# Variants of a minibinder against a putative sterol carrier protein

The target is a putative sterol carrier protein from Bacillales.

Target sequence: MTKDYSVKEIFDKIEQALNENPKPIEGINAIYQYDLSGDDGGTYQLHLSGGEAKVYDDSPNQADCTLQMSVNDFKEMLMGNLSGTAAFMSGKLKVKGNIGLAMKLENLLRQYDVNQYI

Starting binder sequence: SEAEARAVEAMAIELGNFLVKSARGMGMAELIIRFVEEAMGFAMRKYEETGSEPHLRAFRFLERKKKELERIKAAQQ

Modelled complex:
């Protein structure tokens, strides 16, 4: 009951969810980078192009938008305990690059039931 | 704390100014207004919890930016 998912497992599930229902991402061509700090942290890139999603656990390309936060805060957002807006306003989330792309991603991810994977 | 409230106010100013600029350039005023409304709610809730004036100033600043965004949205009709 108390098993925590790793960040890599979470991104695998996000990749799967986006590819299984690509309608919301069909209009998005962007590279998002997550810089996650703390235990189990790392750099991940989510590449959206042509209605497809691919996650990398490195930085093969320059990102259009970089999201910086702790692993704990990232998981709190996915569980619905911390909104993206609240994270930004409190300084828990830093956004570099095209913030409009970040807002599109947050709005899009609200449409998926990512919480069922964690 | 007062320091945390001032940091929230600073973030609200940075966010509001950036979003108005982005709405003019990107044609995304409707989505941006929803985010500003969420930020306004955050600031008011923090003010209600703490009584700290920088939170109220953040709310009022964002309210002014929301009005600007509504004018931008109307002009894109």
């Amino acid at each position: 009951m108390t098993k925590d998912y790793s960040v890599k497992e979470i991104f695998d599930k996000i990749e799967q969810a986006l590819n299984e229902n690509p309608k919301p991402i069909e209009g998005i061509n962007a590279i998002y980078q997550y810089d996650l700090s703390g235990d189990d942290g790392g750099t991940y890139q989510l590449h959206l192009s042509g209605g497809e999603a691919k996650v990398y656990d490195d930085s093969p390309n320059q990102a259009d938008c970089t999201l910086q936060m702790s692993v704990n805060d990232f998981k709190e957002m996915l569980m619905g305990n911390l909104s993206g807006t609240a994270a930004f306003m409190s300084g828990k989330l830093k956004v570099k690059g095209n913030i409009g792309l970040a807002m599109k991603l947050e709005n899009l991810l609200r449409q998926y039931d990512v919480n069922q994977y964690i | 704390s007062e320091a945390e409230a001032r940091a929230v106010e600073a973030m609200a100013i940075e966010l509001g100014n950036f979003l108005v600029k982005s709405a003019r350039g990107m044609g995304m005023a409707e989505l941006i207004i929803r985010f500003v409304e969420e930020a306004m709610g955050f600031a008011m809730r923090k003010y209600e919890e703490t009584g700290s004036e920088p939170h109220l100033r953040a709310f009022r600043f964002l309210e002014r930016k929301k009005k600007e965004l509504e004018r931008i949205k109307a002009a894109q009709q």

All structures and binding effects are computed rather than measured, so they may be mistaken.

## 1. M28->V

M28, in the binder's second helix, rests against target G100 and K104. The change M28->V is made, and the predicted outcome is essentially unaltered binding, so the starting design remains the parent sequence. V28 has no stable contact with the target. Elsewhere, binder F18 gains target G100, while binder I32 loses target M103. The methionine's contacts appear dispensable here.

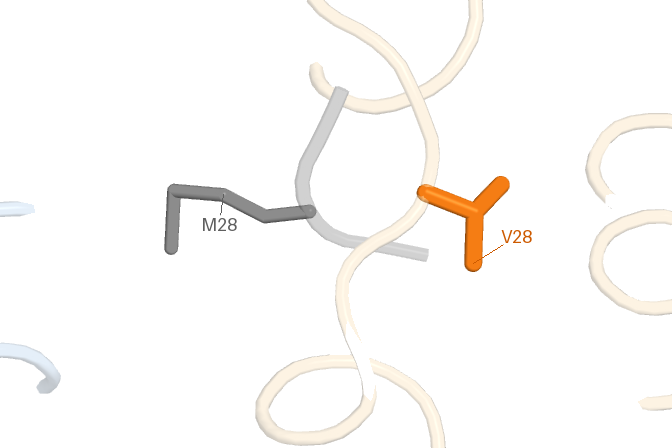
Close-up of M28->V with the old binder laid onto the new pose, the old side chain gray and the new one orange; target residues, otherwise blue, are too distant to be drawn. Here and below, any dashes link polar atoms that lie close in one sampled model; a bond that most other predictions lack is treated as absent in the text.

## 2. L15->W and F35->N

L15 in the binder's first helix touches target F88, and F35 in the second touches target M103 and E106. Together, L15->W and F35->N decrease the binder's predicted affinity, and neither is kept. The variant cannot be placed reliably on the target. Crowding by tryptophan or the loss of nonpolar surface at position 35 could be responsible, but the effects cannot be separated.

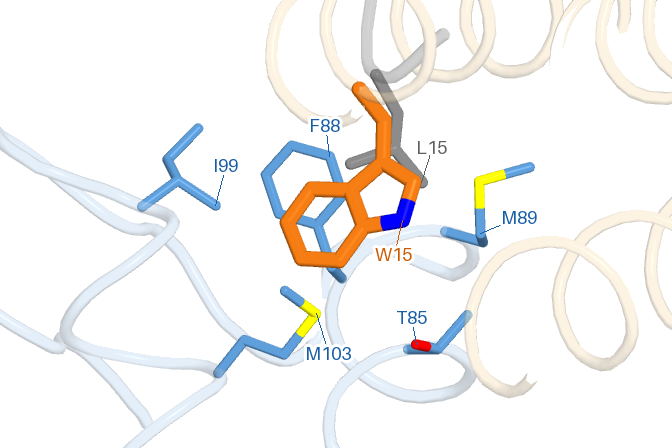
Close-up of L15->W with target T85, F88, M89, I99 and M103.

## 3. M26->I

M26, in the binder's first helix, only grazes target N98 and G100. The result for M26->I is that predicted binding holds steady, and the parent sequence stands. I26 makes no lasting contact, and binder R34 now lies near the like-charged target R110. Exchanging one nonpolar residue for another at so marginal a contact probably matters little.

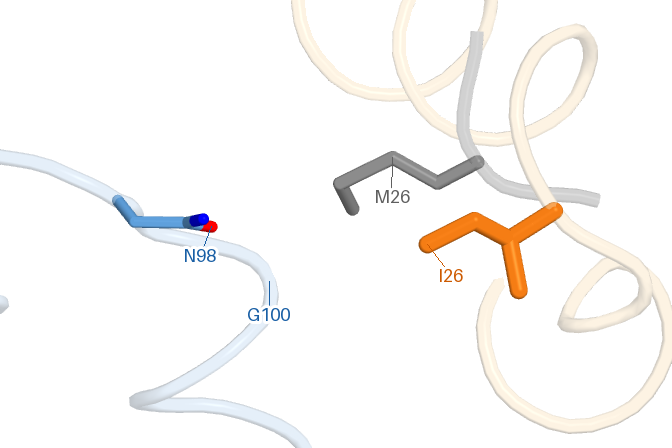
Close-up of M26->I with target N98 and G100.

## 4. A12->M

A12, in the binder's first helix, makes slight contact with target M89. The binder bearing A12->M is predicted to engage the target less tightly than the parent sequence does, and alanine stays. No dependable bound arrangement emerges. One possibility is that the space beside target M89 accommodates a methyl group but not a long side chain.

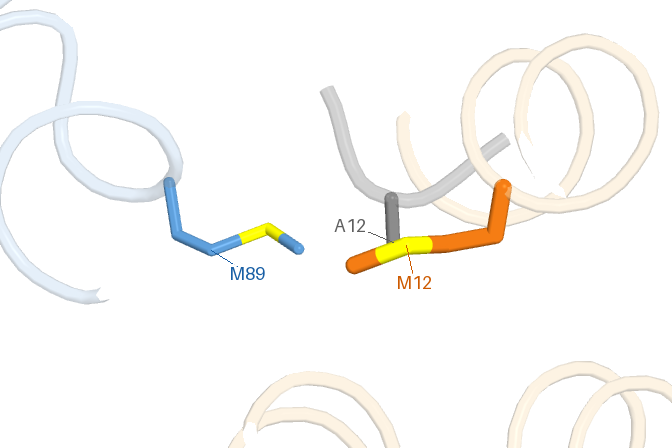
Close-up of A12->M with target M89.

## 5. E38->T

E38, in the binder's second helix, packs against and hydrogen-bonds to target T85. It also forms a salt bridge with target R110 and sits near the like-charged target E106. If E38->T is made, the parent sequence is expected to be the better binder, so the change is dropped. The variant's position on the target is uncertain. Threonine is short, branched and uncharged, and may be a poor substitute for a carboxylate among these polar groups.

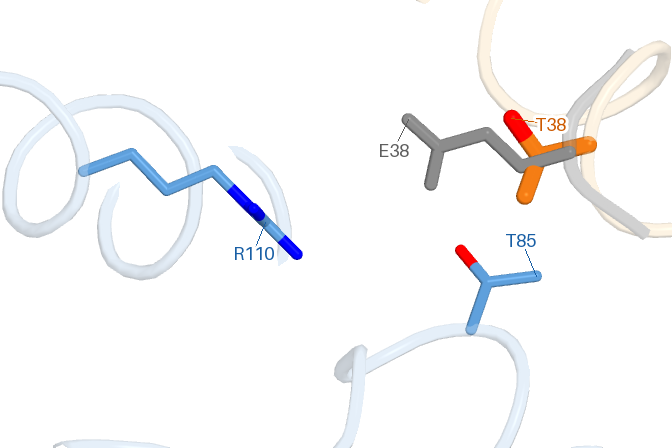
Close-up of E38->T with target T85 and R110.

## 6. M26->D

Binder M26, with its faint contacts to target N98 and G100, undergoes the change M26->D. The predicted outcome for binding is an improvement, and this variant becomes the parent sequence. D26 has no persistent partner on the target, although binder R34 gains a hydrogen bond to target N107. Direct contacts at position 26 do not explain the gain. A negative charge may suit the neighborhood of target K104, an attraction that isoleucine could not offer.

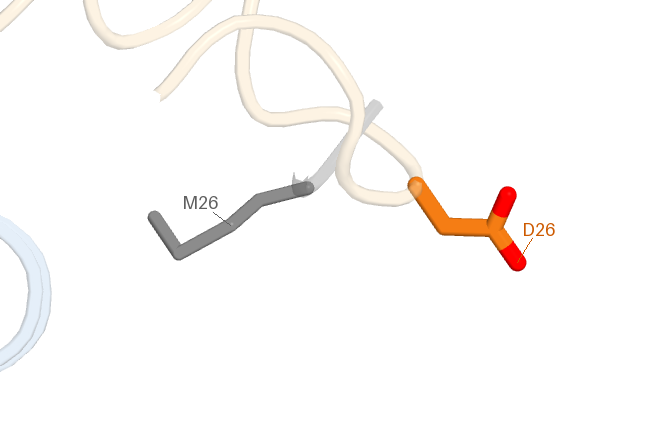
Close-up of M26->D with the old binder laid onto the new pose and no target residue near enough to be drawn.

## 7. F35->W and F42->S

In the binder's second helix, F35 lies against target M103 and E106, and F42 covers target A86, M89 and S90. The paired changes F35->W and F42->S sharply decrease predicted affinity and are discarded. The modelled complex is too uncertain to assign contacts. Serine would remove a broad nonpolar face from a target helix, and tryptophan may be too bulky, so either could contribute.

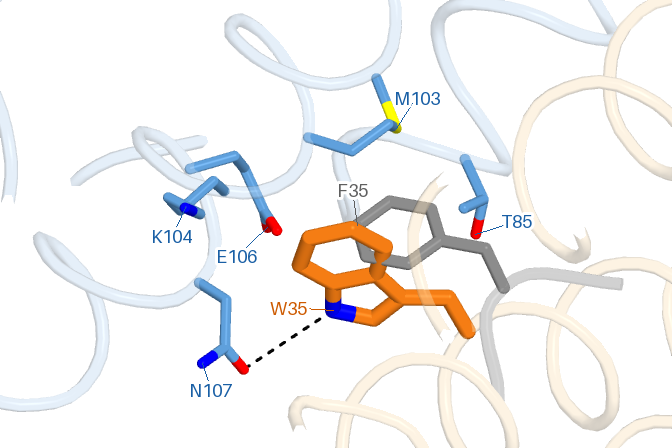
Close-up of F35->W with target T85, M103, K104, E106 and N107.

## 8. F35->Y

F35->Y adds a hydroxyl to the binder ring that meets target M103 and E106. The finding is that computed binding holds steady, leaving the parent sequence in place. Y35 retains both contacts and hydrogen-bonds to target E106 and to the backbone of target M103 and N107. Binder L31, however, loses its packing against target M103 and K104. That loss, along with the cost of taking polar groups out of water, may offset the new bonds.

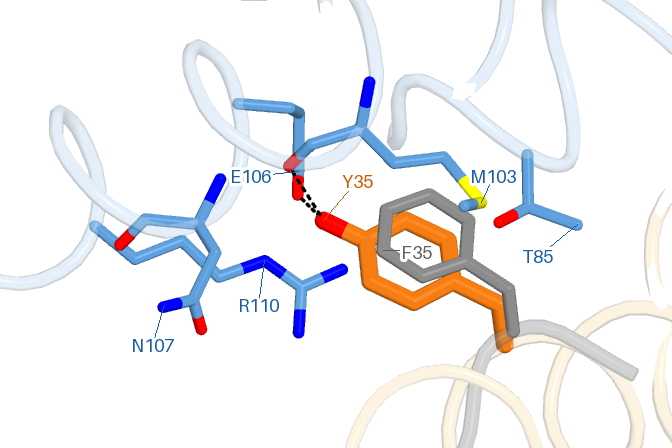
Close-up of F35->Y with target T85, M103, E106, N107 and R110.

## 9. R34->Y and F35->R

In the binder's second helix, R34 hydrogen-bonds to target N107, while F35 contacts target M103 and E106. The binder bearing R34->Y and F35->R is modelled to engage the target about as tightly as the parent sequence, and is not adopted. Y34 merely brushes target R110. R35 forms a salt bridge with target E106 but also approaches the positive R110. Binder A12 and F18 gain packing against target M89 and G100, respectively, while binder L31 loses target M103 and K104. These gains and penalties plausibly cancel.

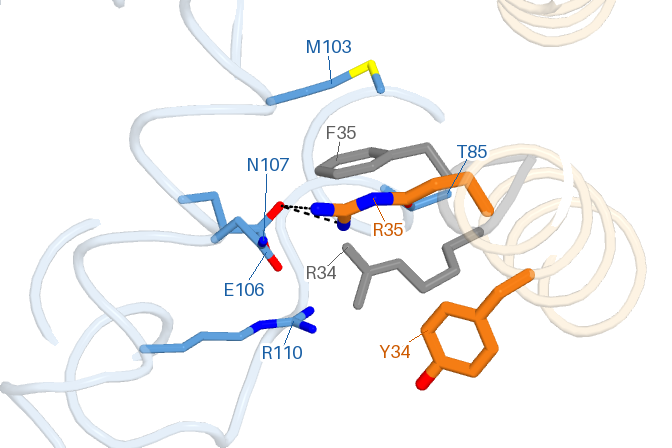
Close-up of R34->Y and F35->R with target T85, M103, E106, N107 and R110.

## 10. E38->D and F42->Y

Binder E38 bonds with target T85 and R110, and binder F42 sits on target A86, M89 and S90. If E38->D and F42->Y are made, the parent sequence is expected to be matched as a binder, so it is retained. Y42 preserves the ring's contacts. The shorter D38 still touches target T85 but lacks the hydrogen bond and the salt bridge, which suggests that neither is essential in this setting.

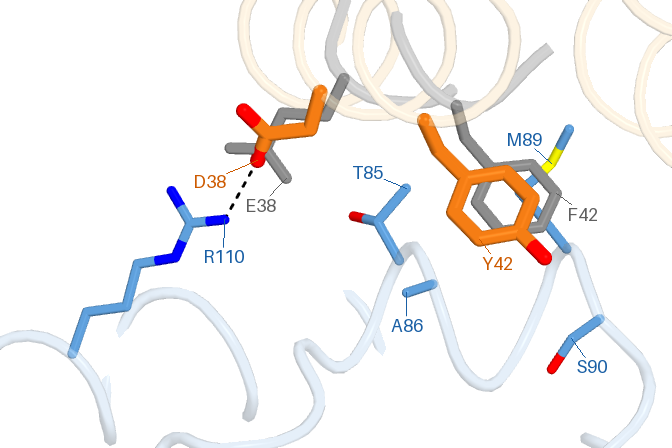
Close-up of E38->D and F42->Y with target T85, A86, M89, S90 and R110.

## 11. F18->Y

F18, in the binder's first helix, leans on target I99. The change F18->Y is made, and the predicted outcome is no appreciable difference in binding, so it is not carried forward. Y18 meets the same target residue, and its hydroxyl apparently finds no useful partner.

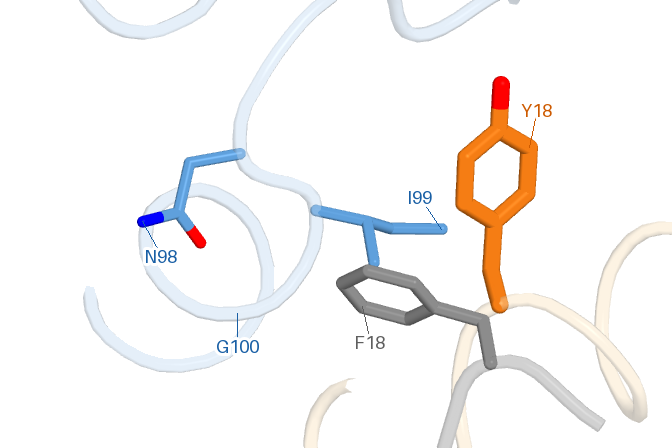
Close-up of F18->Y with target N98, I99 and G100.

## 12. F35->V and E38->D

Binder F35 contacts target M103 and E106, and binder E38 engages target T85 and R110. Combined, F35->V and E38->D leave predicted affinity about the same, and the parent sequence stays. V35 only skims target T85, and D38 packs against that residue without the glutamate's polar bonds. Binder A12 gains packing against target M89. An aromatic ring at position 35 therefore seems unnecessary.

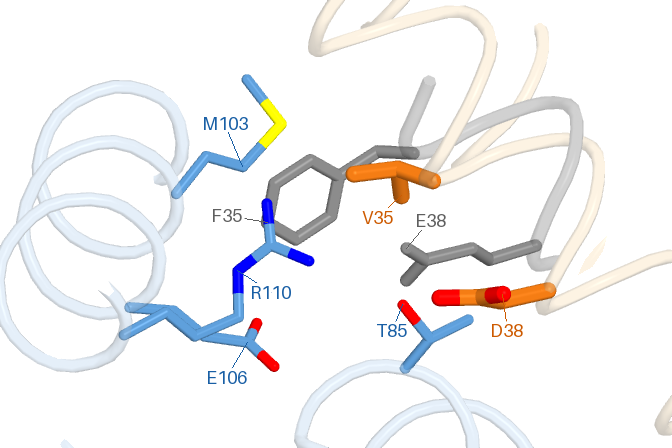
Close-up of F35->V and E38->D with target T85, M103, E106 and R110.

## 13. F42->Y

Binder F42 spans target A86, M89 and S90. The result for F42->Y alone is that predicted binding holds steady, and phenylalanine is retained. Y42 stays on target A86 and M89 but no longer packs against S90. The ring common to both residues probably supplies most of the useful contact.

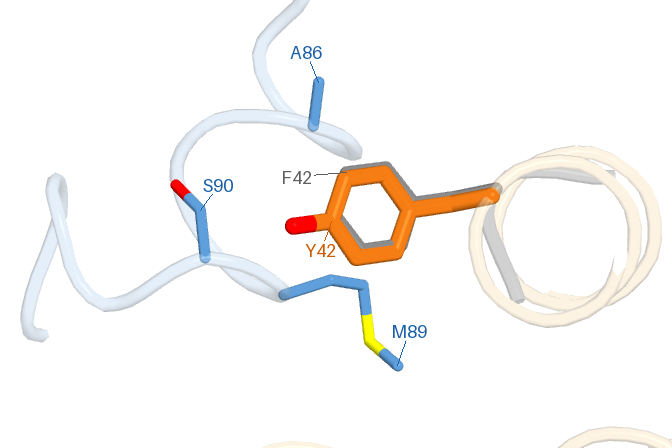
Close-up of F42->Y with target A86, M89 and S90.

## 14. E38->W

Binder E38 has a hydrogen bond to target T85 and a salt bridge to target R110. The binder bearing E38->W is predicted to engage the target far less tightly than the parent sequence does, and is set aside. No reliable bound structure results. Because aspartate gives up the same bonds without evident harm, the likelier causes are the bulk of tryptophan and the loss of negative charge.

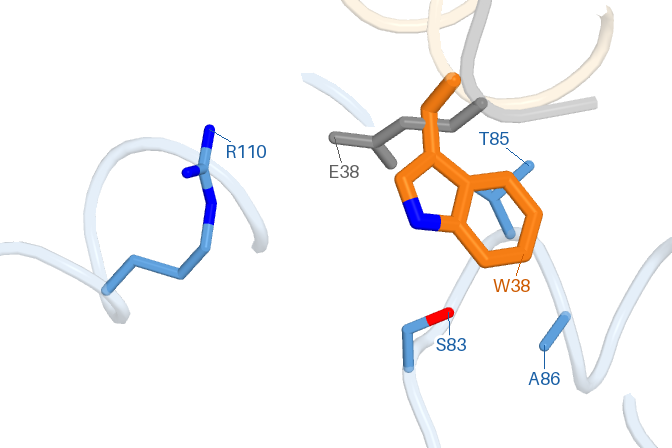
Close-up of E38->W with target S83, T85, A86 and R110.

## 15. L15->F

Binder L15 rests on target F88. If L15->F is made, the variant is expected to roughly match the parent sequence, so leucine stays. F15 keeps the contact with target F88, while binder L31 loses target M103. The position seems to accept either nonpolar side chain, with no evident benefit from pairing two rings.

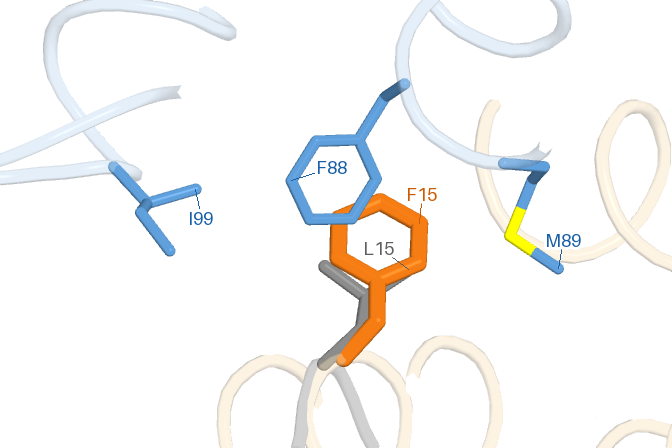
Close-up of L15->F with target F88, M89 and I99.

## 16. I32->Y and F35->V

I32 and F35, about a turn apart in the binder's second helix, both touch target M103, and F35 also reaches target E106. The changes I32->Y and F35->V are made. The predicted outcome for binding is a large improvement, and both enter the parent sequence.

Y32 lies against target G100, and V35 against target T85 and M103. In the binder's first helix, E14 gains target F88 and I99, and F18 gains target N98. Binder L19 and L31 lose target M103, and binder R34 loses its hydrogen bond to target N107. Glycine has no side chain, so target G100 may offer a flat surface for the tyrosine ring, while the smaller valine may let the helices settle differently. F35->V gave no predicted gain alongside E38->D, which points to Y32 or the combination, but neither change is tested alone.

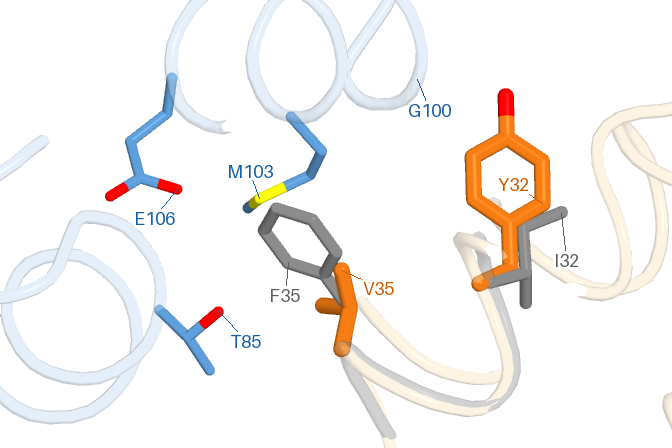
Close-up of I32->Y and F35->V with target T85, G100, M103 and E106.

## 17. E38->Q and F42->V

Binder E38 now hydrogen-bonds to target S83, in a loop, and touches target T85, while binder F42 still covers target A86, M89 and S90. Together, E38->Q and F42->V greatly decrease predicted affinity and are rejected. Q38 touches target T85 and hydrogen-bonds to it instead of S83. V42 reaches target A86 and M89 but not S90. Loss of the charge, of the broad ring, or of both may account for the decline.

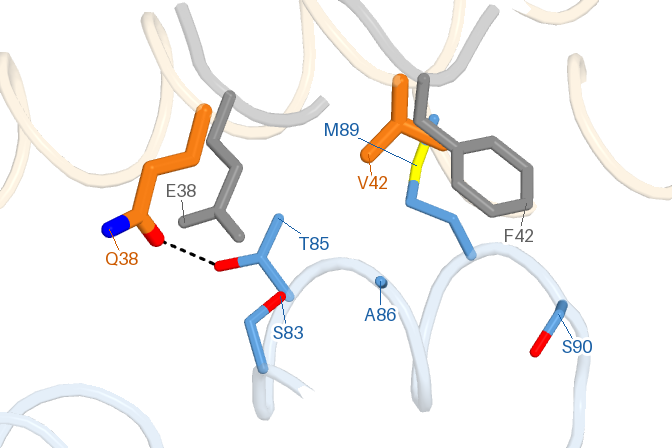
Close-up of E38->Q and F42->V with target S83, T85, A86, M89 and S90.

## 18. F18->S

Binder F18 now packs against target N98 and I99. The finding for F18->S is that predicted binding improves, and the change is kept. S18 still touches target I99, which binder L19 now also contacts. Binder S22 gains a hydrogen bond to the target loop residue N98, and binder D26 forms a salt bridge with target K104. Removing the ring, which the earlier tyrosine preserved, may let the first helix fit more closely against the target.

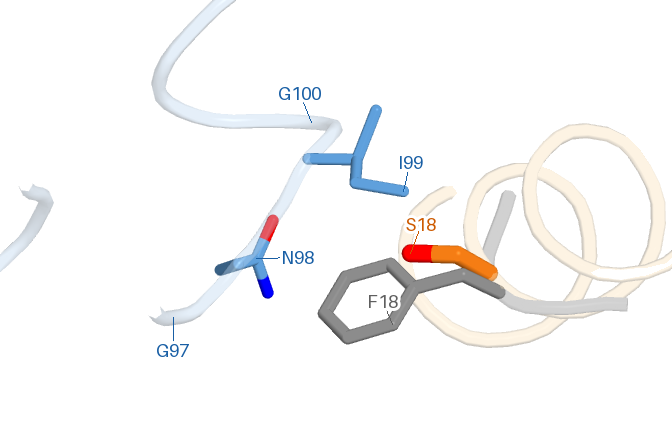
Close-up of F18->S with target G97, N98, I99 and G100.

## Final design and preferences of the target

The best design carries M26->D, I32->Y, F35->V and F18->S. It is predicted to bind far better than the starting design, and its interface is modelled with confidence.

Final binder sequence: SEAEARAVEAMAIELGNSLVKSARGDGMAELYIRVVEEAMGFAMRKYEETGSEPHLRAFRFLERKKKELERIKAAQQ

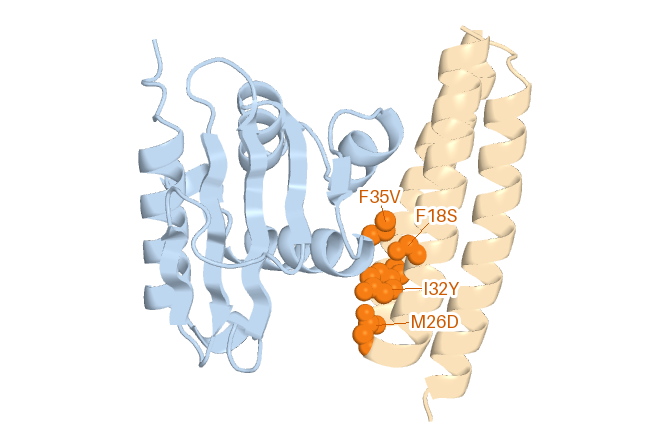
The whole final complex, with the target pale blue, the binder pale orange and the side chains that differ from the start as orange spheres.

The predictions favor a binder that covers two helical patches of the target with largely nonpolar side chains. At the first, binder M11, E14 and L15 meet target F88, and binder M11, A39 and F42 meet target M89. Leucine or phenylalanine serves at position 15, and phenylalanine or tyrosine at position 42. At the second, binder E14, S18 and L19 meet target I99, binder Y32 covers target G100, and binder V35 reaches target M103, with binder M28 and L31 against target K104. Here the models prefer tyrosine at 32 paired with valine at 35 and, in that background, a small serine at 18.

Polar contacts complete the predicted interface: binder D26 with target K104, binder S22 with target N98, and binder E38 with target S83. Acidic residues are favored at positions 26 and 38, and every variant without one at 38 fares worse.

The predictions argue against methionine at binder position 12 and threonine or tryptophan at 38. They also disfavor serine or valine at 42, glutamine at 38, tryptophan at 15, and asparagine or tryptophan at 35, although these appear only in paired changes. Extra hydrogen bonds or a salt bridge from position 35 bring no predicted gain, which suggests that the overall fit of the two helices matters more than any one added bond.